Biochemist: The target is YJM-GNAT from Saccharomyces cerevisiae, or possibly one domain of it. What is the site like?

Structural biologist: It spans helices, strands and loops, mixing aromatic and aliphatic side chains with polar and charged ones. All structures and binding changes here are predictions, not measurements.

Biochemist: The target sequence is: MIKQITNVTSEELVAILDIWLQANIDAHHFIPKEYWERNYEFVRSTLPKATLFTYCVGNEIVGFLGLMGSYIAGIFVKKQWRSCGIGRKLINTVKAEKMRLSLSVYDKNERAISFYLSEGFTLKEKKIESETNEIESILFWASNR

The starting design, a 64-residue minibinder with two helices and a short tail, is: MEGEGGEERRERRFFRRFRARMALLEYLLKKAEEDEELRKKLKKKMEKLMRKFFKKFFQYNNNE

Modelled complex:
């Protein structure tokens, strides 16, 4: 079941942050887990400024999507729930509510790029992000409505 | 030598600047009550600032 959260409770926010924390620890082999742990409180205080969509199984939040206007900030799913189509279901929910969506991913993140391309996003441009000197890919989706 | 120590200093500077800019934008948005064009510009600035936050902490998504 997907819910848009308008006033996130402390309990919901902690569940979302646990997903964010574990996903980043698991995905970033070269970054010590302490980096994510010491930034937890900043992320906790800042994330509620975005619109949050959650996927629930029973009473458990197992995935979420962050949205700022038409910009997708990210999609996270608990490891044991991946490959169940949850990411696609979350994206489909925001596609039903928006005429256009955009996002930025680093070009080296081939898995994320492949996922968004399979979801109907197209590459609009690549550019070098000045702060990191990494190539970022800007992906765009538009509704036919 | 400057590994985690240098990264932590850069992080604290980012947090300080982010909080200061966001607080200023929120204050200005409150003061711009009936100026819809100014409110639109301020909201766009807030969105750009939030995108920096997301790029820093959300850029390697685990989709699907």
């Amino acid at each position: 079941m997907i819910k848009q959260i308008t006033n996130v409770t402390s309990e919901e926010l902690v569940a979302i942050l646990d997903i964010w924390l574990q996903a980043n620890i698991d995905a970033h082999h070269f970054i010590p887990k302490e980096y994510w742990e010491r930034n937890y409180e900043f992320v906790r205080s800042t994330l509620p400024k975005a619109t949050l969509f959650t996927y629930c199984v029973g009473n458990e939040i197992v995935g979420f999507l962050g949205l700022m206007g038409s910009y997708i900030a990210g999609i996270f799913v608990k490891k044991q729930w991946r490959s169940c189509g949850i990411g696609r279901k979350l994206i489909n929910t925001v596609k039903a509510e928006k005429m256009r969506l955009s996002l930025s991913v680093y070009d080296k993140n081939e898995r994320a790029i492949s996922f968004y391309l399979s979801e109907g996003f197209t590459l609009k441009e690549k550019k070098i992000e000045s702060e990191t000197n990494e190539i970022e890919s800007i992906l765009f989706w538009a509704s036919n409505r | 030598m400057e590994g985690e120590g240098g990264e932590e200093r850069r992080e604290r500077r980012f947090f300080r600047r982010f909080r200061a800019r966001m607080a200023l934008l929120e204050y200005l948005l409150k003061k711009a009550e009936e100026d819809e064009e100014l409110r639109k510009k301020l909201k766009k600035k807030m969105e750009k600032l939030m995108r920096k936050f997301f790029k820093k902490f959300f850029q390697y998504n685990n989709n699907e």

The first mutant is F15Y/E47R/F58D. The binder's Phe15 rests on the target's Phe42, Glu47 on Met68, and Phe58 among Trp20, Leu47, Phe64, Ala73 and Phe76. How does it fare?

Structural biologist: It ranks far lower, with no reliable pose. Putting a carboxylate in that hydrophobic pocket is the likeliest cause, though the mutations aren't separated.

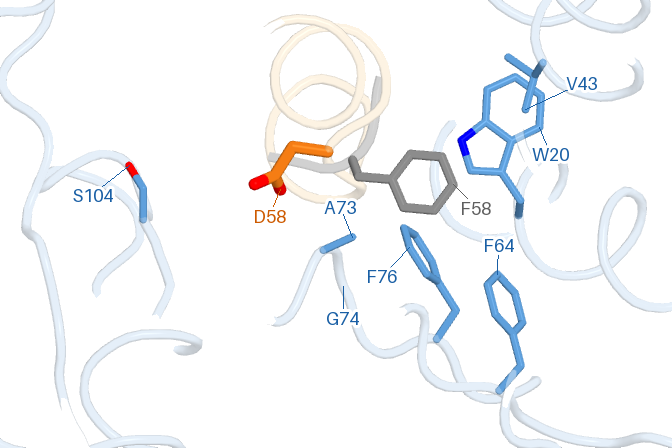
F58D laid onto the parent's pose near target Trp20, Phe64 and Phe76, with the old side chain gray, the new one orange and target residues blue. Dashes in these pictures mark polar contacts in a single prediction; some don't hold up in repeat predictions, and the text doesn't count them.

Biochemist: What about N61G/N62Q? Binder Asn61 only grazes the target, while Asn62 touches target Arg82 and pairs its backbone with Val77.

Structural biologist: This is expected to enhance affinity, and it becomes the parent sequence. Gly61's backbone hydrogen-bonds to target Asn24. Gln62 lies against Gly74 and bonds to Tyr116, Asn109 and the Ser104 backbone. Glycine's flexibility and glutamine's reach may together let the tail resettle.

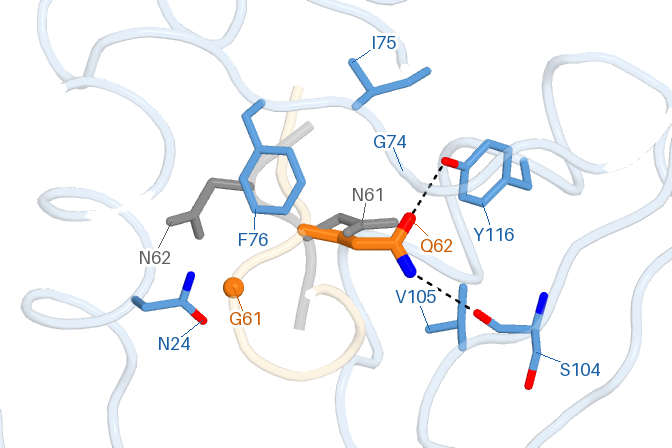
N61G/N62Q with target Asn24, Gly74, Ser104 and Tyr116.

Biochemist: And R51K/Q62F/E64Q? Gln62 makes those bonds, Arg51 leans on target Tyr71, and Glu64 meets Ser83, Phe115 and, through a salt bridge, Arg111.

Structural biologist: It underperforms in silico. Lys51 keeps Tyr71 and Gln64 keeps only Phe115. Phe62 packs against target Arg111, Ala112, Phe115 and Tyr116, which perhaps fails to repay the lost hydrogen bonds.

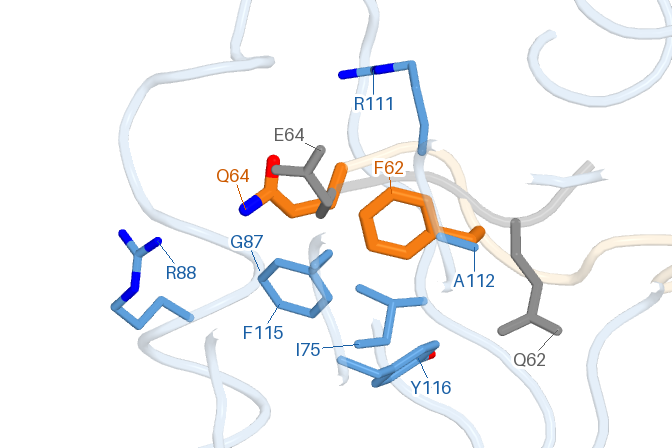
Q62F/E64Q with target Arg111, Phe115 and Tyr116.

Biochemist: In M22V/Q59A/E64Q, Glu64 changes again, along with Met22, which touches target Lys49, and Gln59, which bonds to Ser104 and contacts Tyr106.

Structural biologist: Affinity is expected to fall sharply, and no dependable pose emerges. Alanine cannot make glutamine's side-chain bond, and valine suits helices less than methionine, so either could contribute.

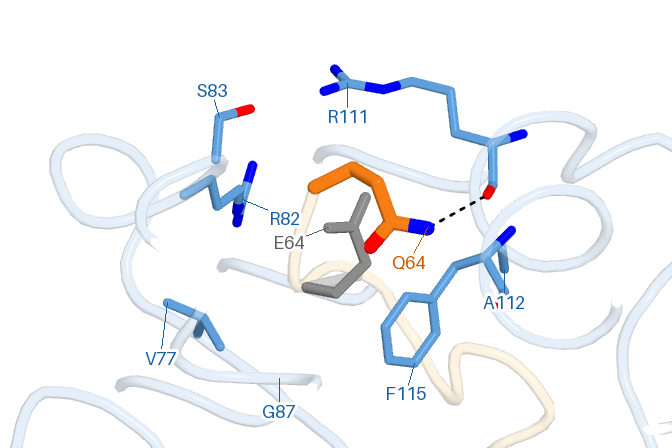
E64Q with target Ser83, Arg111 and Phe115.

Biochemist: E7L/M22V pairs that valine with a change at Glu7, which just brushes target Tyr35 and Arg38.

Structural biologist: It ranks far lower, again without a trustworthy pose. The recurrence casts suspicion on M22V, but doesn't isolate it.

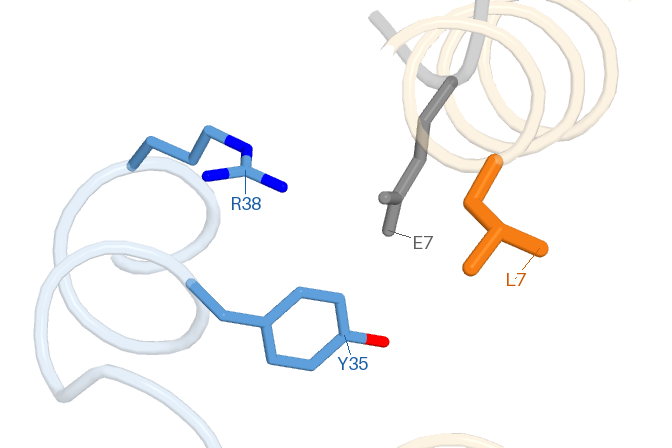
E7L with target Tyr35 and Arg38.

Biochemist: How about E11P/E26M/F57H? Glu11 and Glu26 form salt bridges with target Arg38 and Lys49, and Phe57 nestles among Trp20, Tyr35, Asn39, Phe42 and Val43.

Structural biologist: It underperforms badly in silico and cannot be placed with confidence. Plausible causes abound: proline disrupts helices, both acids disappear, and histidine is more polar than phenylalanine.

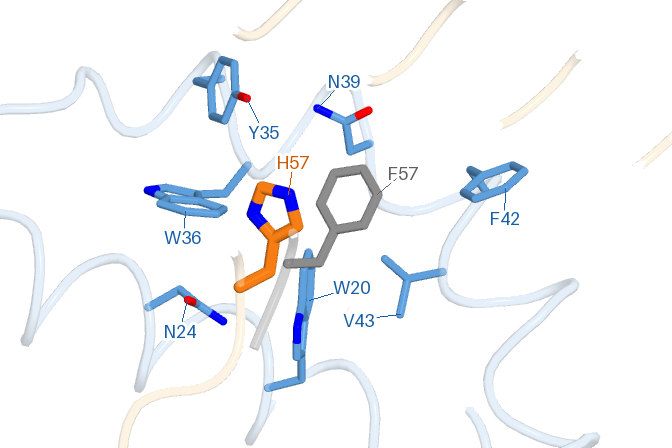
F57H with target Trp20, Tyr35 and Phe42.

Biochemist: Take Y60R/E64Q. Tyr60 lies against target His29, Ile31, Trp36 and Tyr106, and Glu64 pairs with Arg111.

Structural biologist: This is expected to reduce affinity. Arg60 touches just His28 and Tyr106, and Gln64 gives up the salt bridge. The binder's Lys56 and Gly61 also lose their links to target Glu131 and Asn24, so arginine seems to offer too little in this pose.

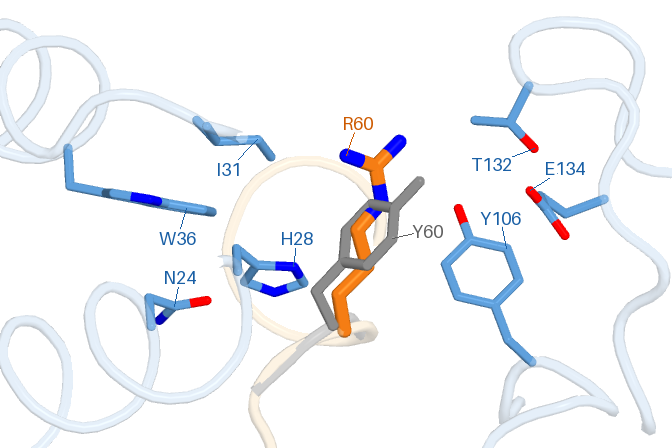
Y60R with target His28, Ile31, Trp36 and Tyr106.

Biochemist: What of F58L/N63L? Phe58 fills its hydrophobic pocket, while Asn63 touches target Phe76 and Arg82 and bonds to the backbones of Ile75 and Val77.

Structural biologist: The mutant ranks far lower, and its pose is uncertain. Leucine may underfill the pocket at 58, and has no side-chain hydrogen bond to offer at 63.

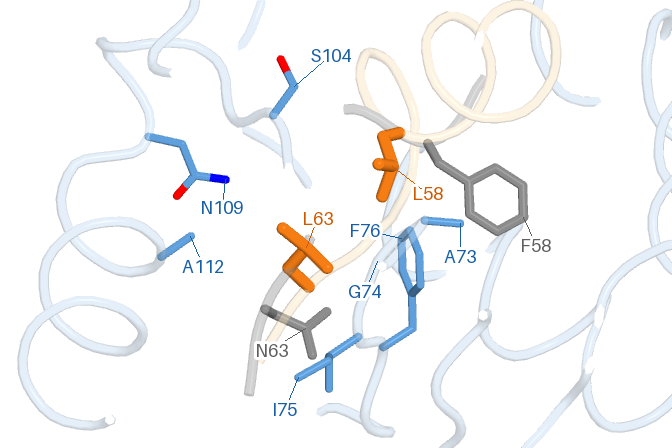
F58L/N63L laid onto the parent's pose near target Ala73, Ile75 and Phe76.

Biochemist: R19E/G61D changes Arg19, which rests on target Phe42, and Gly61, which bonds to Asn24.

Structural biologist: It underperforms in silico. Glu19 hardly reaches Phe42, and Asp61 contacts Phe76 instead of Asn24. Binder Gln59 and Gln62 lose some packing too, suggesting that a side chain at 61 displaces its neighbors.

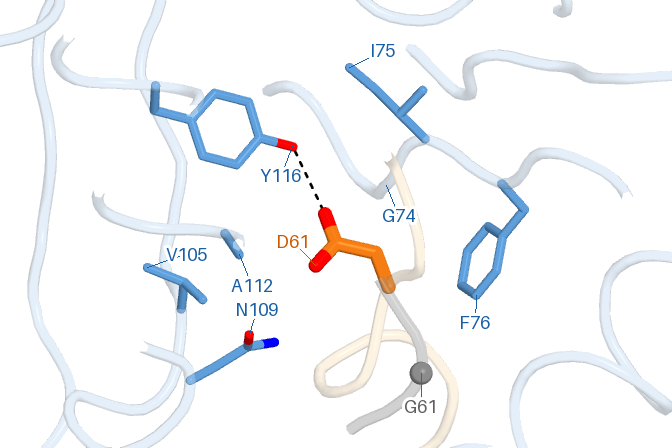
G61D with target Gly74, Ile75 and Phe76.

Biochemist: And F15K/Y60R/E64Q? Phe15 sits against target Asn39 and Phe42, Tyr60 against the Ile31 and Trp36 patch, and Glu64 beside Arg111.

Structural biologist: This outperforms the parent sequence in silico and replaces it. Lys15 still packs against Phe42 and adds a hydrogen bond to Asn39. Arg60 now contacts target His28, Ile31 and Tyr106 and forms a salt bridge with Glu134, despite nearby Lys108. Gln64 holds Ser83 and Phe115. Since Y60R/E64Q alone ranks lower, F15K makes the difference in this combination, though the contacts don't show why Arg60 sits differently.

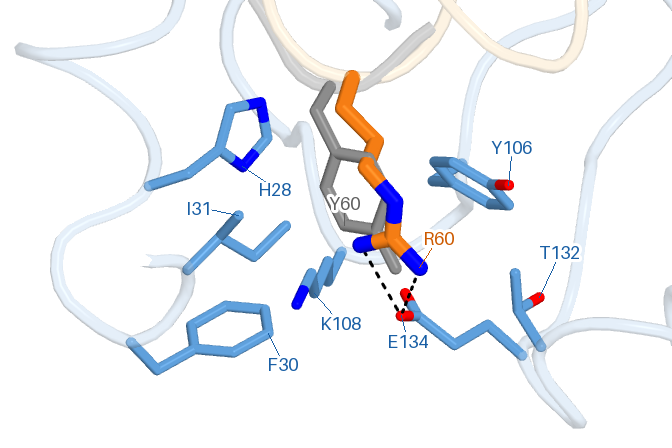
Y60R with target His28, Ile31, Tyr106 and Glu134.

Biochemist: In R10K/R19K/K56F, Arg10 has no steady partner, Arg19 touches target Phe42, and Lys56 pairs with Glu131.

Structural biologist: That ranks lower. Lys10 only skims the target and Lys19 keeps Phe42. Phe56 packs against Glu131 and Thr132, probably a poor trade for a salt bridge, and binder Gln59 loses its bond to Ser104.

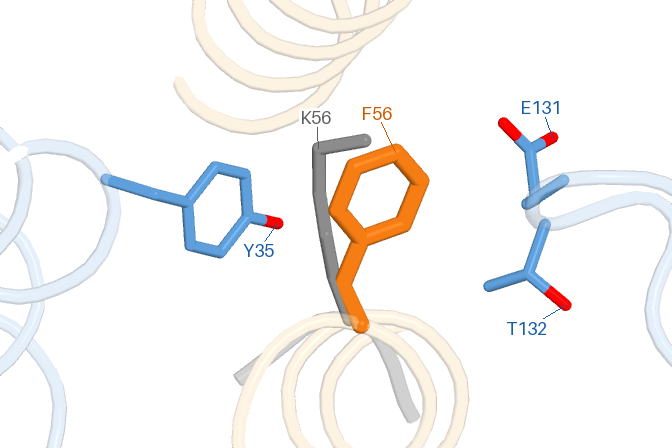
K56F with target Glu131 and Thr132.

Biochemist: R51K/K56F/Q59A changes Lys56 too, plus Arg51 on target Tyr71 and Gln59, which bonds to Ser104 and Glu136.

Structural biologist: It is expected to reduce affinity. Lys51 stays on Tyr71, Phe56 touches Glu131, and Ala59 retains only Tyr106. Losing polar links to this acidic region is a likely cost.

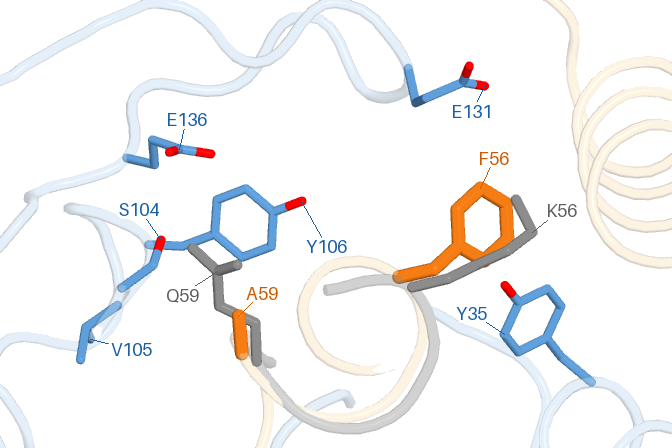
Q59A/K56F with target Ser104, Tyr106, Glu131 and Glu136.

Biochemist: What about G6E/R10K/K56F, where only Lys56 has a steady partner, target Glu131?

Structural biologist: It also underperforms in silico. Glu6 makes no lasting contact, Lys10 scarcely any, and Phe56 again replaces the salt bridge with packing. Every K56F mutant so far ranks lower, which suggests that the charge matters.

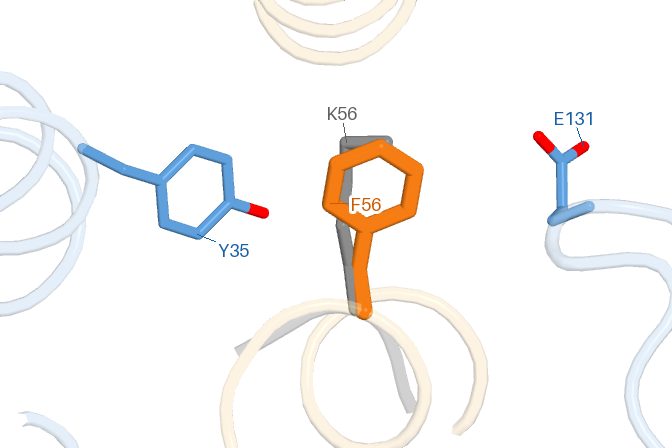
K56F with target Tyr35 and Glu131.

Biochemist: Consider E26D/E47W/F54W. Glu26 pairs with target Lys49, Glu47 touches Met68, and Phe54 sits among Leu47, Ala50, Tyr71 and Ala73.

Structural biologist: A large drop in affinity is expected. Asp26 keeps the salt bridge, and the binder's Trp47 and Trp54 both contact Met68. Binder Gln59, however, loses contacts with Ser104, Tyr106 and Glu136, so the added bulk may shift the helix.

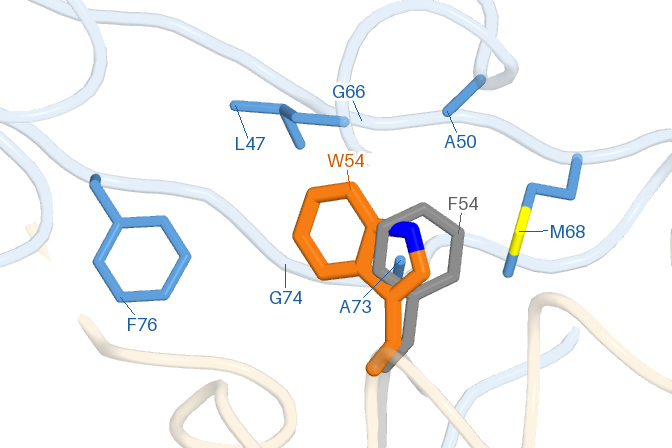
F54W with target Leu47, Ala50, Met68 and Ala73.

Biochemist: And E11Q/E47Q/Q62N? Glu11 pairs with target Arg38, Glu47 touches Met68, and Gln62 bonds to Ser104 and Tyr116.

Structural biologist: It ranks far lower. Gln11 swaps the salt bridge for hydrogen bonds to Tyr35 and Asn39, while Gln47 stays on Met68. Asn62 keeps Tyr116 but bonds to the backbone of Ile75 rather than Ser104. The lost charge and shorter reach may both matter.

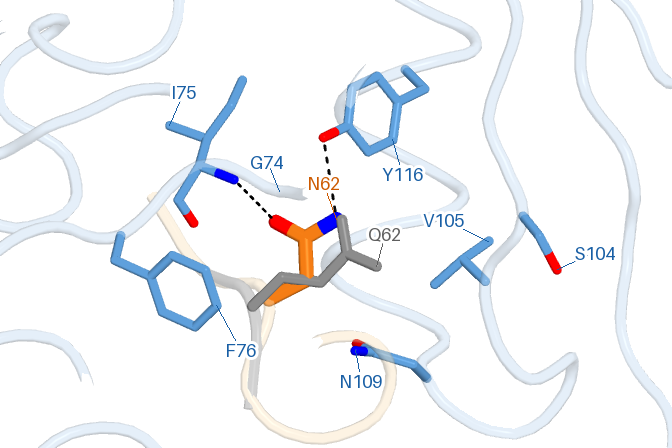
Q62N with target Ile75, Ser104 and Tyr116.

Biochemist: M50L/R51K alters Met50, which spans target Thr46, Lys49 and Met68, and Arg51 on Tyr71.

Structural biologist: The pair underperforms in silico. Lys51 adds Met68, but Leu50 misses Thr46, perhaps for lack of methionine's length. Binder Gln59 also loses its bond to Ser104.

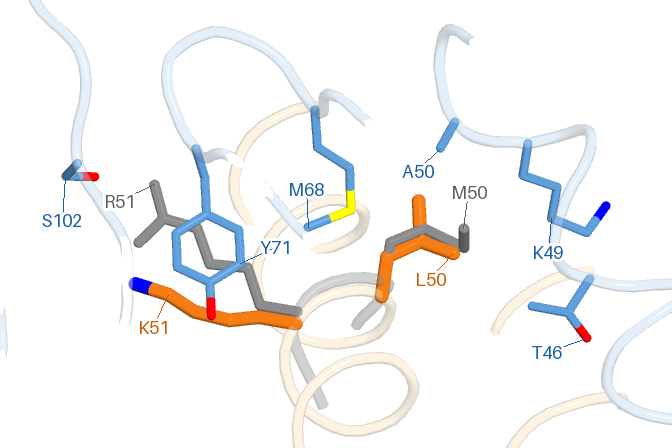
M50L/R51K with target Thr46, Lys49, Met68 and Tyr71.

Biochemist: How does E8Q/K15R/F53Y do? Glu8 pairs with target Arg38, Lys15 bonds to Asn39, and Phe53 lies on Phe42, Val43 and Thr46.

Structural biologist: It is expected to reduce affinity greatly, and no convincing pose appears. A buried hydroxyl at 53 or the missing salt bridge could be responsible, as could the bulkier arginine.

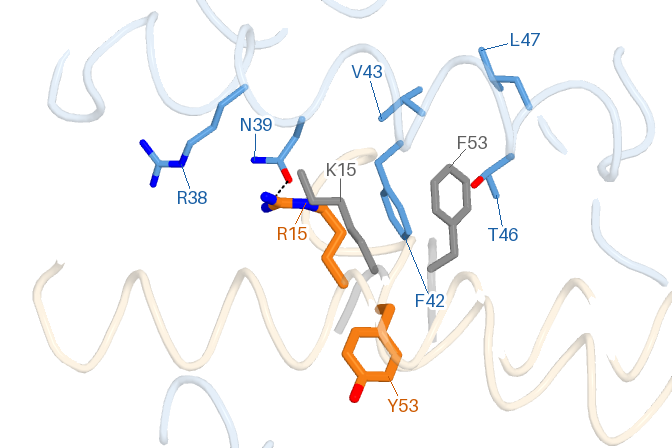
K15R/F53Y with target Asn39, Phe42, Val43 and Thr46.

Biochemist: And F18N/R19L/F53L? All three original residues touch target Phe42, and both phenylalanines reach Thr46.

Structural biologist: It ranks far lower, with no settled pose. Removing both rings probably dismantles the aromatic cluster around Phe42.

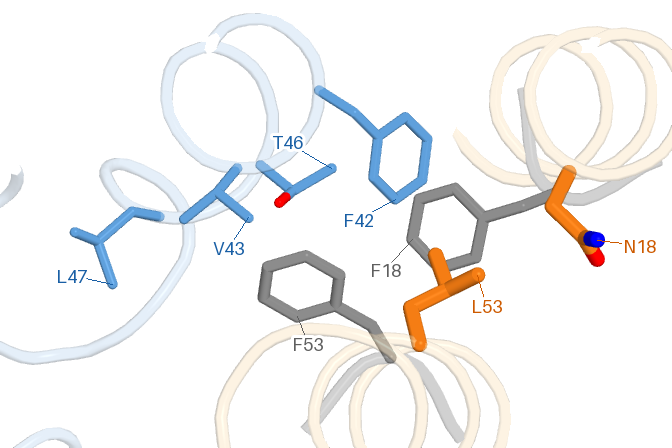
F18N/F53L with target Phe42, Val43 and Thr46.

Biochemist: Which design comes out best overall?

Structural biologist: The one carrying F15K/Y60R/N61G/N62Q/E64Q. It ranks far higher than the start, with a confidently predicted interface, and its sequence is: MEGEGGEERRERRFKRRFRARMALLEYLLKKAEEDEELRKKLKKKMEKLMRKFFKKFFQRGQNQ

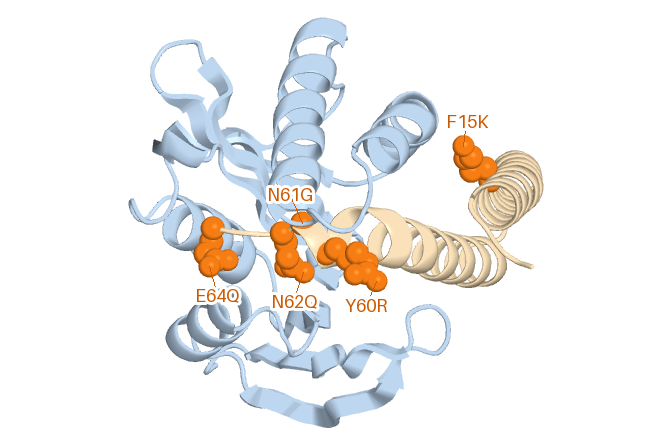
The final complex, with the target pale blue, the binder pale orange and the side chains that differ from the start as orange spheres.

Biochemist: So what does this target want from a binder?

Structural biologist: The predictions favor a phenylalanine core, with binder positions 18, 53 and 57 around target Phe42, 54 against Leu47 and Ala50, and 58 in the pocket by Trp20 and Phe76. Methionines at 22 and 50 line its edge.

Around that, they favor complementary polar groups: acids at 8, 11 and 26 for target Arg38 and Lys49, Lys56 for Glu131, Gln59 for Ser104 and Glu136, and Lys15 for Asn39. Arg60 and Gln64 come out ahead only alongside Lys15. Where the second helix ends, the preference is for glycine at 61, then Gln62 and Asn63 bonding to the target's backbone.

They disfavor resizing the core rings or making them polar, trading salt bridges for hydrophobic packing, and putting proline or valine in the first helix. Because the mutations come in groups, these preferences for individual positions remain inferences.